# Editing a minibinder against ribosome-binding factor A

Ribosome-binding factor A is a bacterial protein that helps the small ribosomal subunit mature. The site considered here spans its beta strands, an acidic loop and neighbouring helices. All structures and changes in binding described below are computed predictions, with no measurement to confirm them.

Target sequence: MAARPMHANPDLAGIWEKPRRRPARVADTIKTEIALLLLRKIKDPRLTQVTITNVSVTDDLAMARVFYSVYEDAAAEEAGQGLLKATGFIRSHLAHVLSMRHVPKLLFLYDESLRRQADMERLFHEIEQEDGSKTD

Starting binder, 84 residues: QSLLERLIDFLKRIVDKLVEQGLISESLAEKFKEIIEKLKYEDFQTVLLKMLKVAKEELSSNEAHRVLNMIADAYVKFMEANAQ

Backbone model:
Amino acid sequence: MAARPMHANPDLAGIWEKPRRRPARVADTIKTEIALLLLRKIKDPRLTQVTITNVSVTDDLAMARVFYSVYEDAAAEEAGQGLLKATGFIRSHLAHVLSMRHVPKLLFLYDESLRRQADMERLFHEIEQEDGSKTD
Amino acid sequence: QSLLERLIDFLKRIVDKLVEQGLISESLAEKFKEIIEKLKYEDFQTVLLKMLKVAKEELSSNEAHRVLNMIADAYVKFMEANAQ
């Protein structure tokens, strides 16, 4: 039973549960399905410590950043190699689940901090300014 | 200039910005630029892992992953902006 304000009109019911954009829905599915594969199907010992912490999908659905963590920081590189090896298997499963001909290309990244994203936006912006301000 | 050539040039400029921000040395930046050229023959994930291995010779594990995540984010944004 969902707790909601008093109903006045069925047309207003959707205001309380905003539809998520398709990239966000695809990202949620990718996160859930990779986590399930790691738990149930993928037995590579390099991946035993891996938790999928976040997935971000581009607006065109072409690419997905799949962030992971490990219990021991020293295992992060080895986990990355295991995830790279498993990529084909993971994408094949996702193609089935998502009913997509072209699933997003997966890029596995170690989750070290959200503040890194803000730094990168600034650097990207600086390069765009250089391109727009180059003259003579 | 092909999309791939533009990507390689762009990532090298990102590497230069990382030097300007004090996040990597000029020596590491030159190693990164050599590895980035391998995008002519290898996919980005493979290139990224090679850069990570080199970065860990000079940076802590957390610092190396931070830097590589910034480069990966730049790659994704470039591809988004230039996808057909």

The binder meets the site through helices 3 and 4, and each mutant is made from the best design so far. Target residues are always labelled as such; all others belong to the binder.

## Helix 4 and its neighbours

The first mutant combines R66P, Y75F and F78K in helix 4. Arg66 rests against target Glu112, near the like charge of target Arg116. Tyr75 touches target Met63, and Phe78 has no stable target partner. The mutant ranks worse and is dropped, with no reliable bound arrangement emerging. Proline may disrupt the helix, but the edits cannot be judged separately.

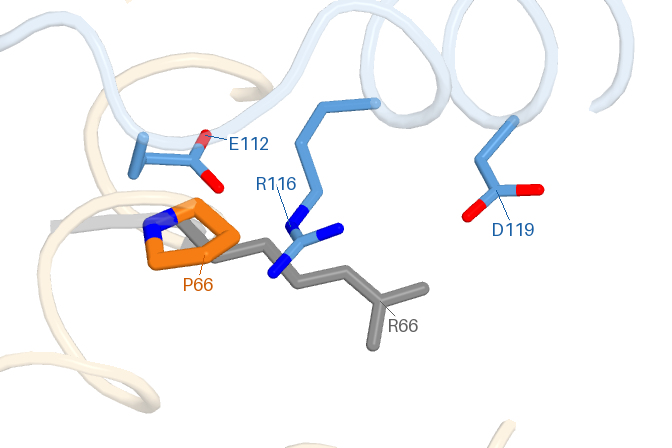
R66P laid onto the earlier pose, with the old side chain gray, the new one orange and target Glu112, Arg116 and Asp119 blue. Here and below, any dashes link polar atoms that lie close in one sampled model; a bond that most other predictions lack is treated as absent in the text.

N62L replaces Asn62, a helix 4 residue without a lasting target contact. It ranks better and is carried forward. Leu62 only grazes target Asp73 and Tyr110, so the gain may reflect a little added nonpolar contact or leucine's greater preference for helices.

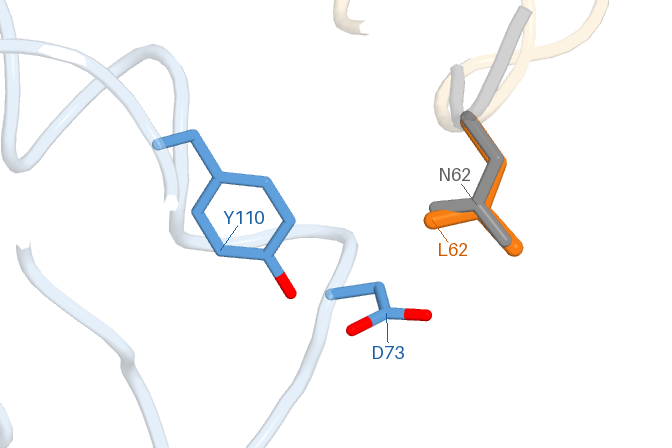
N62L beside target Asp73 and Tyr110.

Next come R13E, L49M and H65Y. Arg13 in helix 1 does not engage the target, Leu49 in helix 3 touches target Gln81 and Leu84, and His65 in helix 4 meets target Tyr110. The combination is predicted to be advantageous and is kept. Tyr65 spans target Ala76, Tyr110 and Glu112, Met49 lies against target Gly80 and Gln81, and Glu13 stays uninvolved. Leu62 gains target Glu112, while Leu52 loses target Glu77. The larger ring plausibly fills its space better, though its contribution is not isolated.

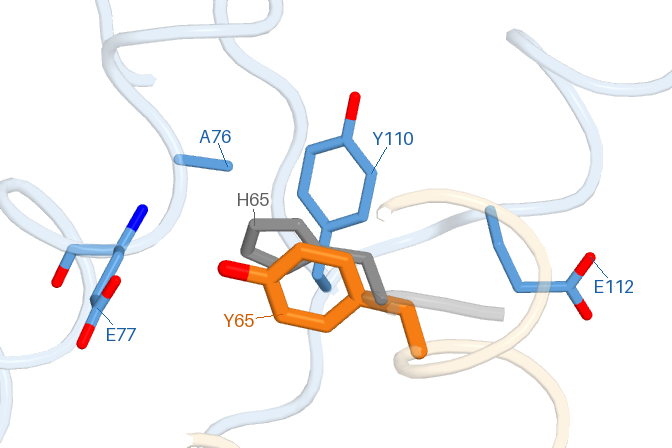
H65Y among target Ala76, Glu77, Tyr110 and Glu112.

Y65W, R66Y and E80R alter that tyrosine, the arginine beside target Glu112, and Glu80, which touches target Thr58 and hydrogen-bonds to the backbone of target Asp59. This mutant ranks far worse and is discarded. It cannot be placed reliably, leaving crowding by larger rings or loss of the loop bond as conjectures.

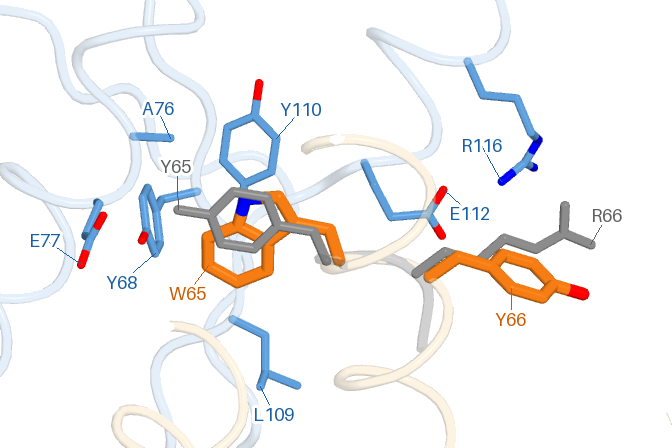
Y65W and R66Y laid onto the earlier pose near target Ala76, Tyr110, Glu112 and Arg116.

## The target's strand and flanking surfaces

N69L replaces the helix 4 asparagine that hydrogen-bonds to the backbone of target Tyr110. The edit is predicted to be severely damaging, so Asn69 stays. No convincing complex is found. Leucine is similar in size but cannot make side-chain hydrogen bonds, which suggests that this bond helps locate the binder on the strand.

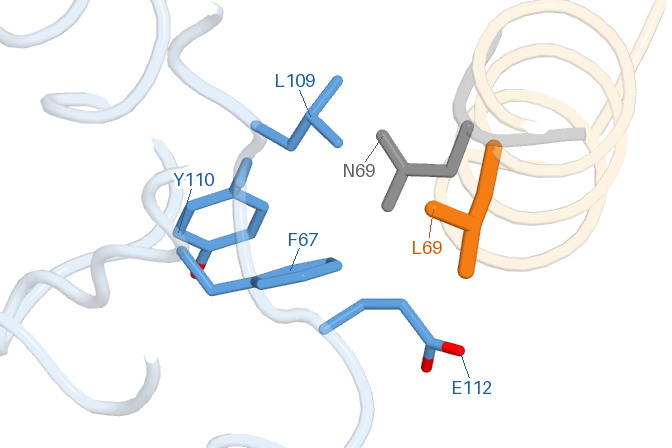
N69L near target Phe67, Leu109, Tyr110 and Glu112.

M49R puts a charge where methionine lies against target Gly80 and Gln81. It ranks far worse and is rejected. Arg49 still reaches target Gln81 and Leu84, as the original leucine does, so the cost may come from partly shielding a charged group from water.

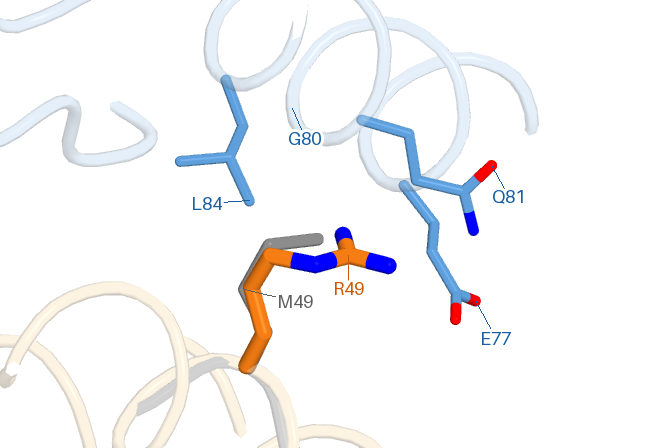
M49R facing target Glu77, Gly80, Gln81 and Leu84.

Another mutant joins L48Y, Y65I and E80Y. Leu48 in helix 3 brushes target Leu107 and Leu109, Tyr65 spans target Ala76, Tyr110 and Glu112, and Glu80 bonds to the acidic loop. The set ranks far worse and is dropped. Tyr48 meets target Leu109 and bonds to the backbone of target Tyr110, but Ile65 retains only target Tyr110, and Tyr80 lies along the loop without the hydrogen bond. These losses may outweigh the new bond.

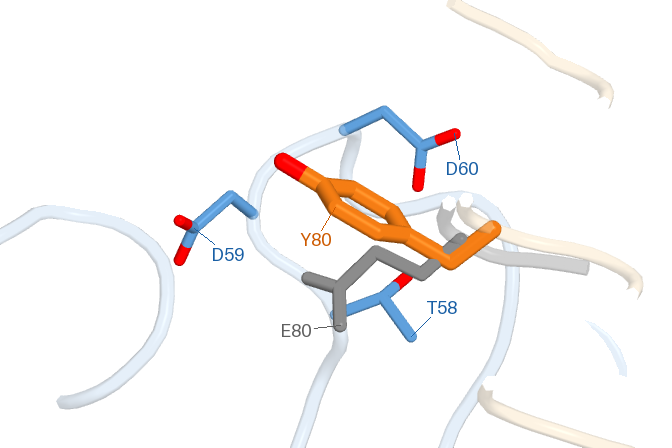
E80Y beside target Thr58, Asp59 and Asp60.

## Charged positions around the interface

L39I, S61E and K77D affect the periphery. Leu39 in helix 2 and Lys77 in helix 4 lack regular target contacts, while Ser61 in helix 4 skims target Asp73. The mutant ranks better and becomes the best design so far. Glu61 still only skims that aspartate, the other new residues gain no partners, and Leu62 loses target Glu112. The contacts do not explain the improvement.

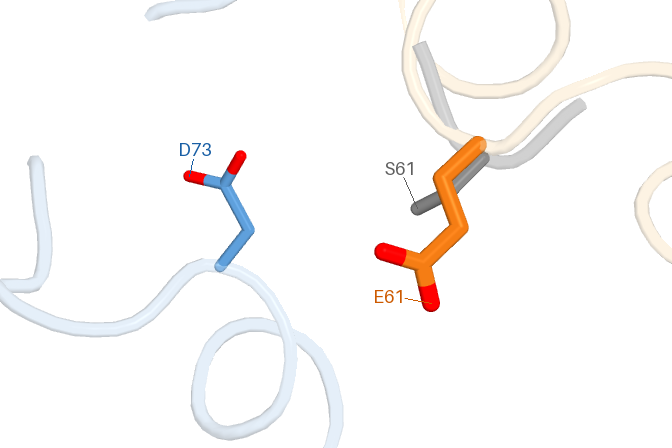
S61E beside target Asp73.

Q45F, K53E and R66I follow. In helix 3, Gln45 fits against target Leu84, Leu107 and Phe108 and hydrogen-bonds to that phenylalanine's backbone, while Lys53 forms a salt bridge with target Glu77. Arg66 adjoins target Glu112. Together the edits are predicted to be highly damaging, and none is kept. The bound geometry is uncertain, but phenylalanine cannot supply glutamine's bond, and Glu53 could repel target Glu77.

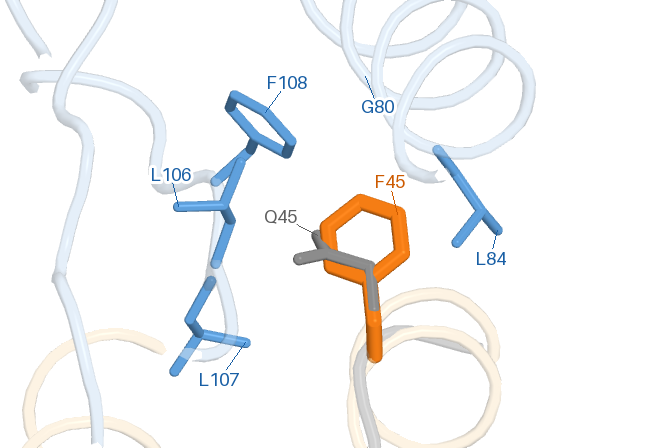
Q45F laid onto the earlier pose near target Leu84, Leu107 and Phe108.

R66E reverses the charge of the arginine that touches target Glu112 and sits near target Arg116. It ranks worse, so Arg66 remains. Glu66 forms a salt bridge with target Arg116 but now sits by the negative target Glu112. Elsewhere, Asp43 pairs with target Lys105 and Val76 loses target Met63. Beside mixed charges, a reversal probably trades one repulsion for another.

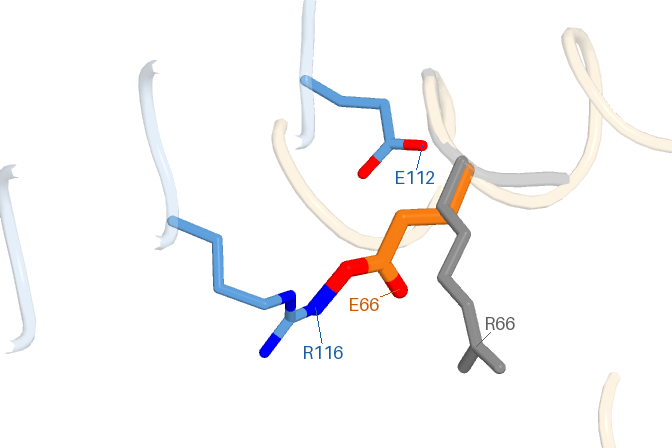
R66E with target Glu112 and Arg116.

E80H changes only the glutamate that bonds to the backbone of target Asp59, close to the negative charges of target Asp59 and Asp60. The result ranks far worse and is set aside. His80 touches target Thr58 and Asp60 without that bond, although Leu62 gains target Glu112 and Arg116. The backbone bond appears to matter more than relief from repulsion.

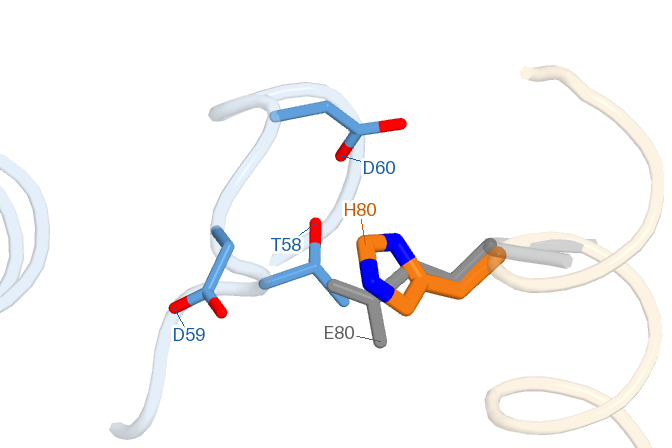
E80H beside target Thr58, Asp59 and Asp60.

E61R reverses a charge in light contact with target Asp73. The edit is predicted to be tolerated, ranking about the same, and Glu61 is retained. Arg61 merely brushes target Asp73 and Ala74, while Tyr75 gains a hydrogen bond to target Lys105. Charge seems to matter little at this fringe position.

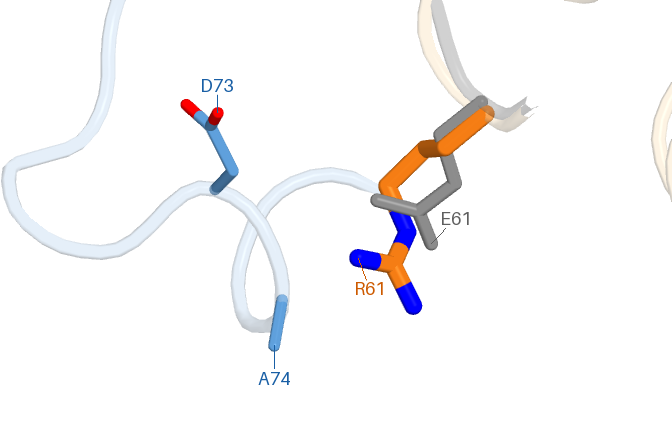
E61R near target Asp73 and Ala74.

## The supporting helix and the binding face

I14F enlarges a helix 1 residue with no persistent target contact. This mutant ranks better and is carried forward. Phe14 also stays off the target, but Leu62 now meets target Glu112 and Arg116, and Tyr75 bonds to target Lys105. Altered packing within the binder may settle the contacting helices. These contacts also appear in mutants that bring no gain, so they are an incomplete explanation.

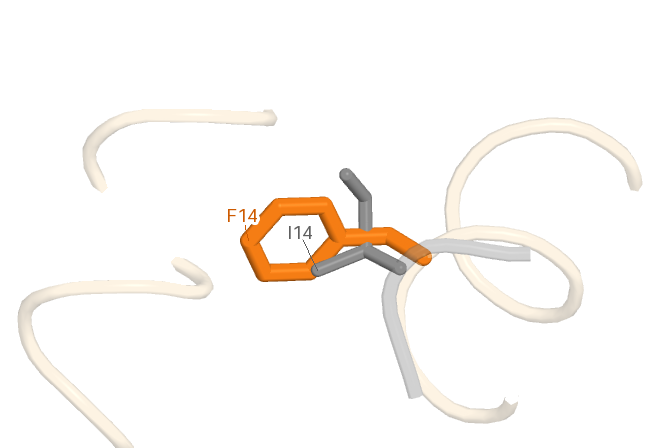
I14F, with no target residue close enough to draw.

D43Q, Q45N and K56Q come together. Asp43, in a loop, grazes target Leu84, Gln45 bonds to the backbone of target Phe108, and Lys56 in helix 3 forms a salt bridge with target Glu77. Ranking far worse, the mutant is discarded. No dependable complex emerges. Asparagine may be too short for the backbone bond, and Gln56 lacks the charge for a salt bridge.

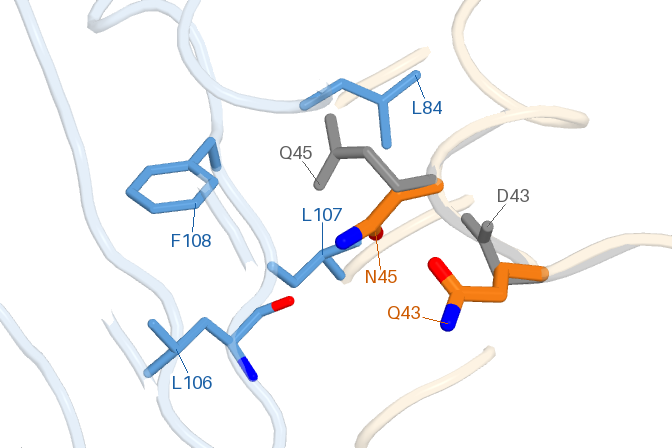
Q45N and D43Q laid onto the earlier pose near target Leu84, Leu107 and Phe108.

L62K, R66Y and N69M run along helix 4. Leu62 lies against target Glu112, Arg115 and Arg116, Arg66 touches target Glu112, and Asn69 bonds to the backbone of target Tyr110. The trio is predicted to be very damaging and is dropped. Its placement is unresolved. Losing Asn69 could suffice, as N69L suggests, and Lys62 might also repel the target's arginines.

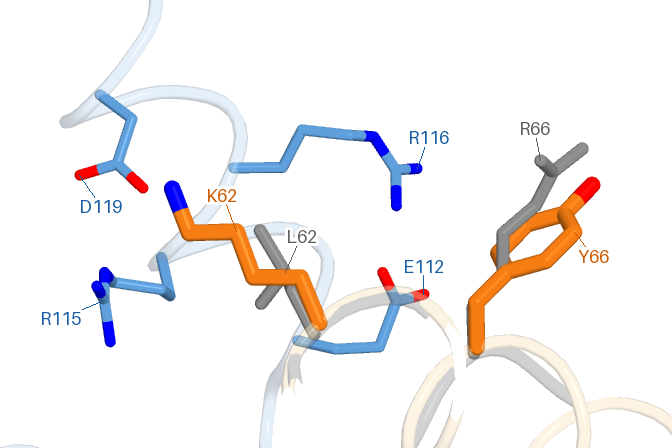
L62K and R66Y laid onto the earlier pose near target Glu112, Arg115 and Arg116.

F14L, K56Q and V76I change the noncontacting Phe14, the lysine paired with target Glu77, and a helix 4 valine touching target Met63 and Arg65. This combination ranks far worse and is not kept. Leu14 remains off the target, Gln56 only grazes target Glu77, and Leu52 loses its hold on that glutamate. Ile76 adds target Leu107, and Asp77 pairs with target Arg65. Those additions may fail to offset the losses at target Glu77 or the removal of Phe14.

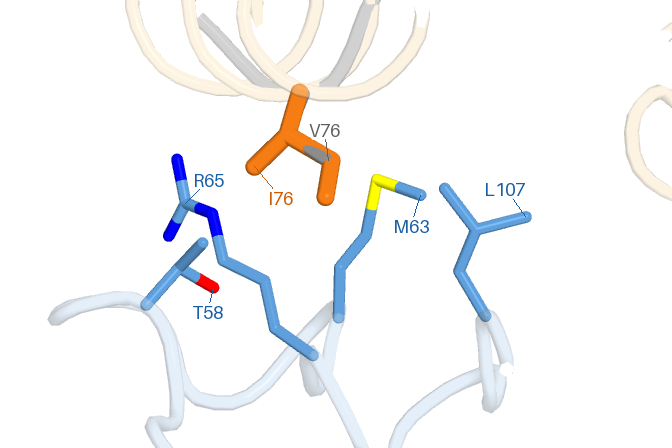
V76I among target Thr58, Met63, Arg65 and Leu107.

L52K places a positive charge where a helix 3 leucine rests against target Glu77. It ranks worse, and Leu52 stays. Lys52 hardly contacts the glutamate and forms no salt bridge. Leu62 also loses target Glu112 and Arg116, and Tyr65 loses a hydrogen bond to the backbone of target Glu77. Leucine's nonpolar shape probably helps seat this region.

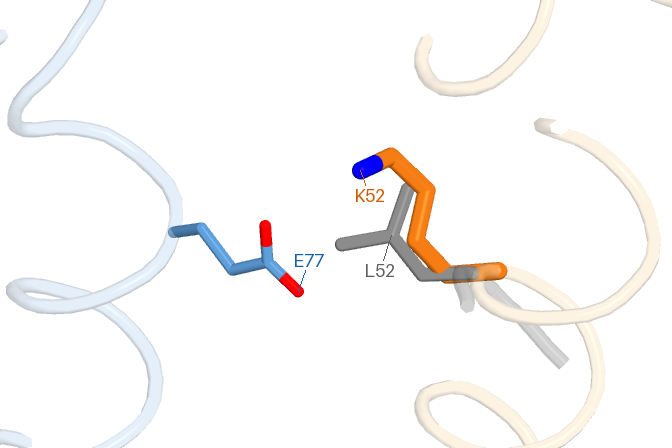
L52K beside target Glu77.

R66Y, N69I and V76Q replace the arginine touching target Glu112, the asparagine bonded to target Tyr110, and the valine against target Met63 and Arg65. The mutant ranks far worse and is rejected. There is no trustworthy complex to inspect, but the result agrees with the other replacements of Asn69.

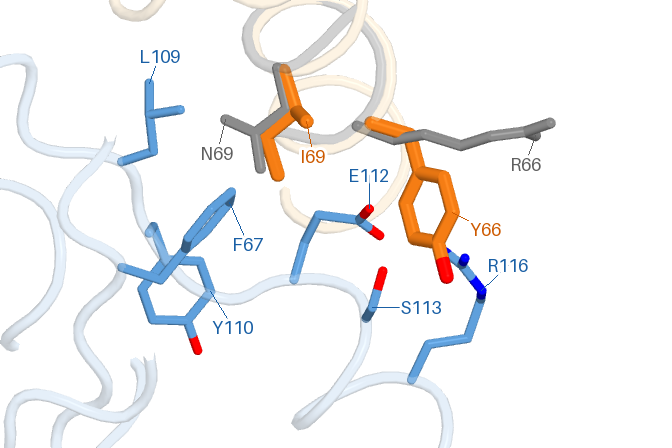
R66Y and N69I laid onto the earlier pose near target Leu109, Tyr110, Glu112 and Arg116.

## The whole interface

The overall best design carries R13E, I14F, L39I, L49M, S61E, N62L, H65Y and K77D. It ranks far better than the start, and its interface is predicted with confidence.

Final sequence: QSLLERLIDFLKEFVDKLVEQGLISESLAEKFKEIIEKIKYEDFQTVLMKMLKVAKEELSELEAYRVLNMIADAYVDFMEANAQ

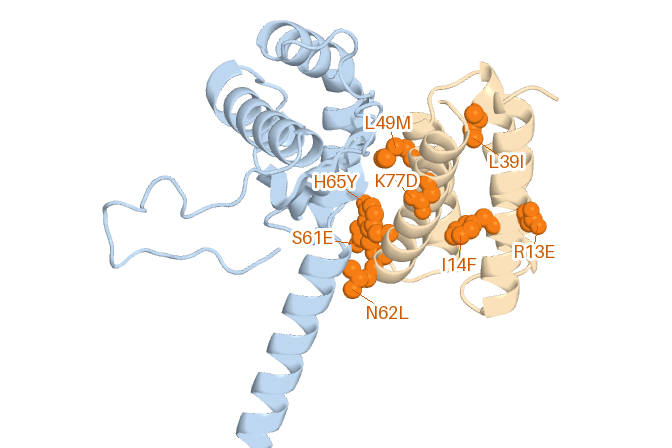
The final complex, with the target pale blue, the binder pale orange and side chains that differ from the start as orange spheres.

The predictions favor polar side chains that reach the target's backbone: Gln45 to target Phe108, Asn69 to target Tyr110, and Glu80 to target Asp59. Single edits support Asn69 and Glu80, whereas the case for Gln45 rests on combined edits.

Around these anchors, they favor nonpolar side chains at binder positions 49, 52 and 62, and phenylalanine off the interface at 14. Combined edits also point to tyrosine at 65 and a positive Lys56 facing target Glu77. Phe44, Ala72, Tyr75, Val76 and Met79 cover the target's strands, and binder Asp73 pairs with target Arg65, though none is tested alone.

The predictions discourage trading backbone bonds for bulk, putting positive charge at binder positions 49 or 52, and replacing Arg66 or Glu80 merely because a like charge lies nearby.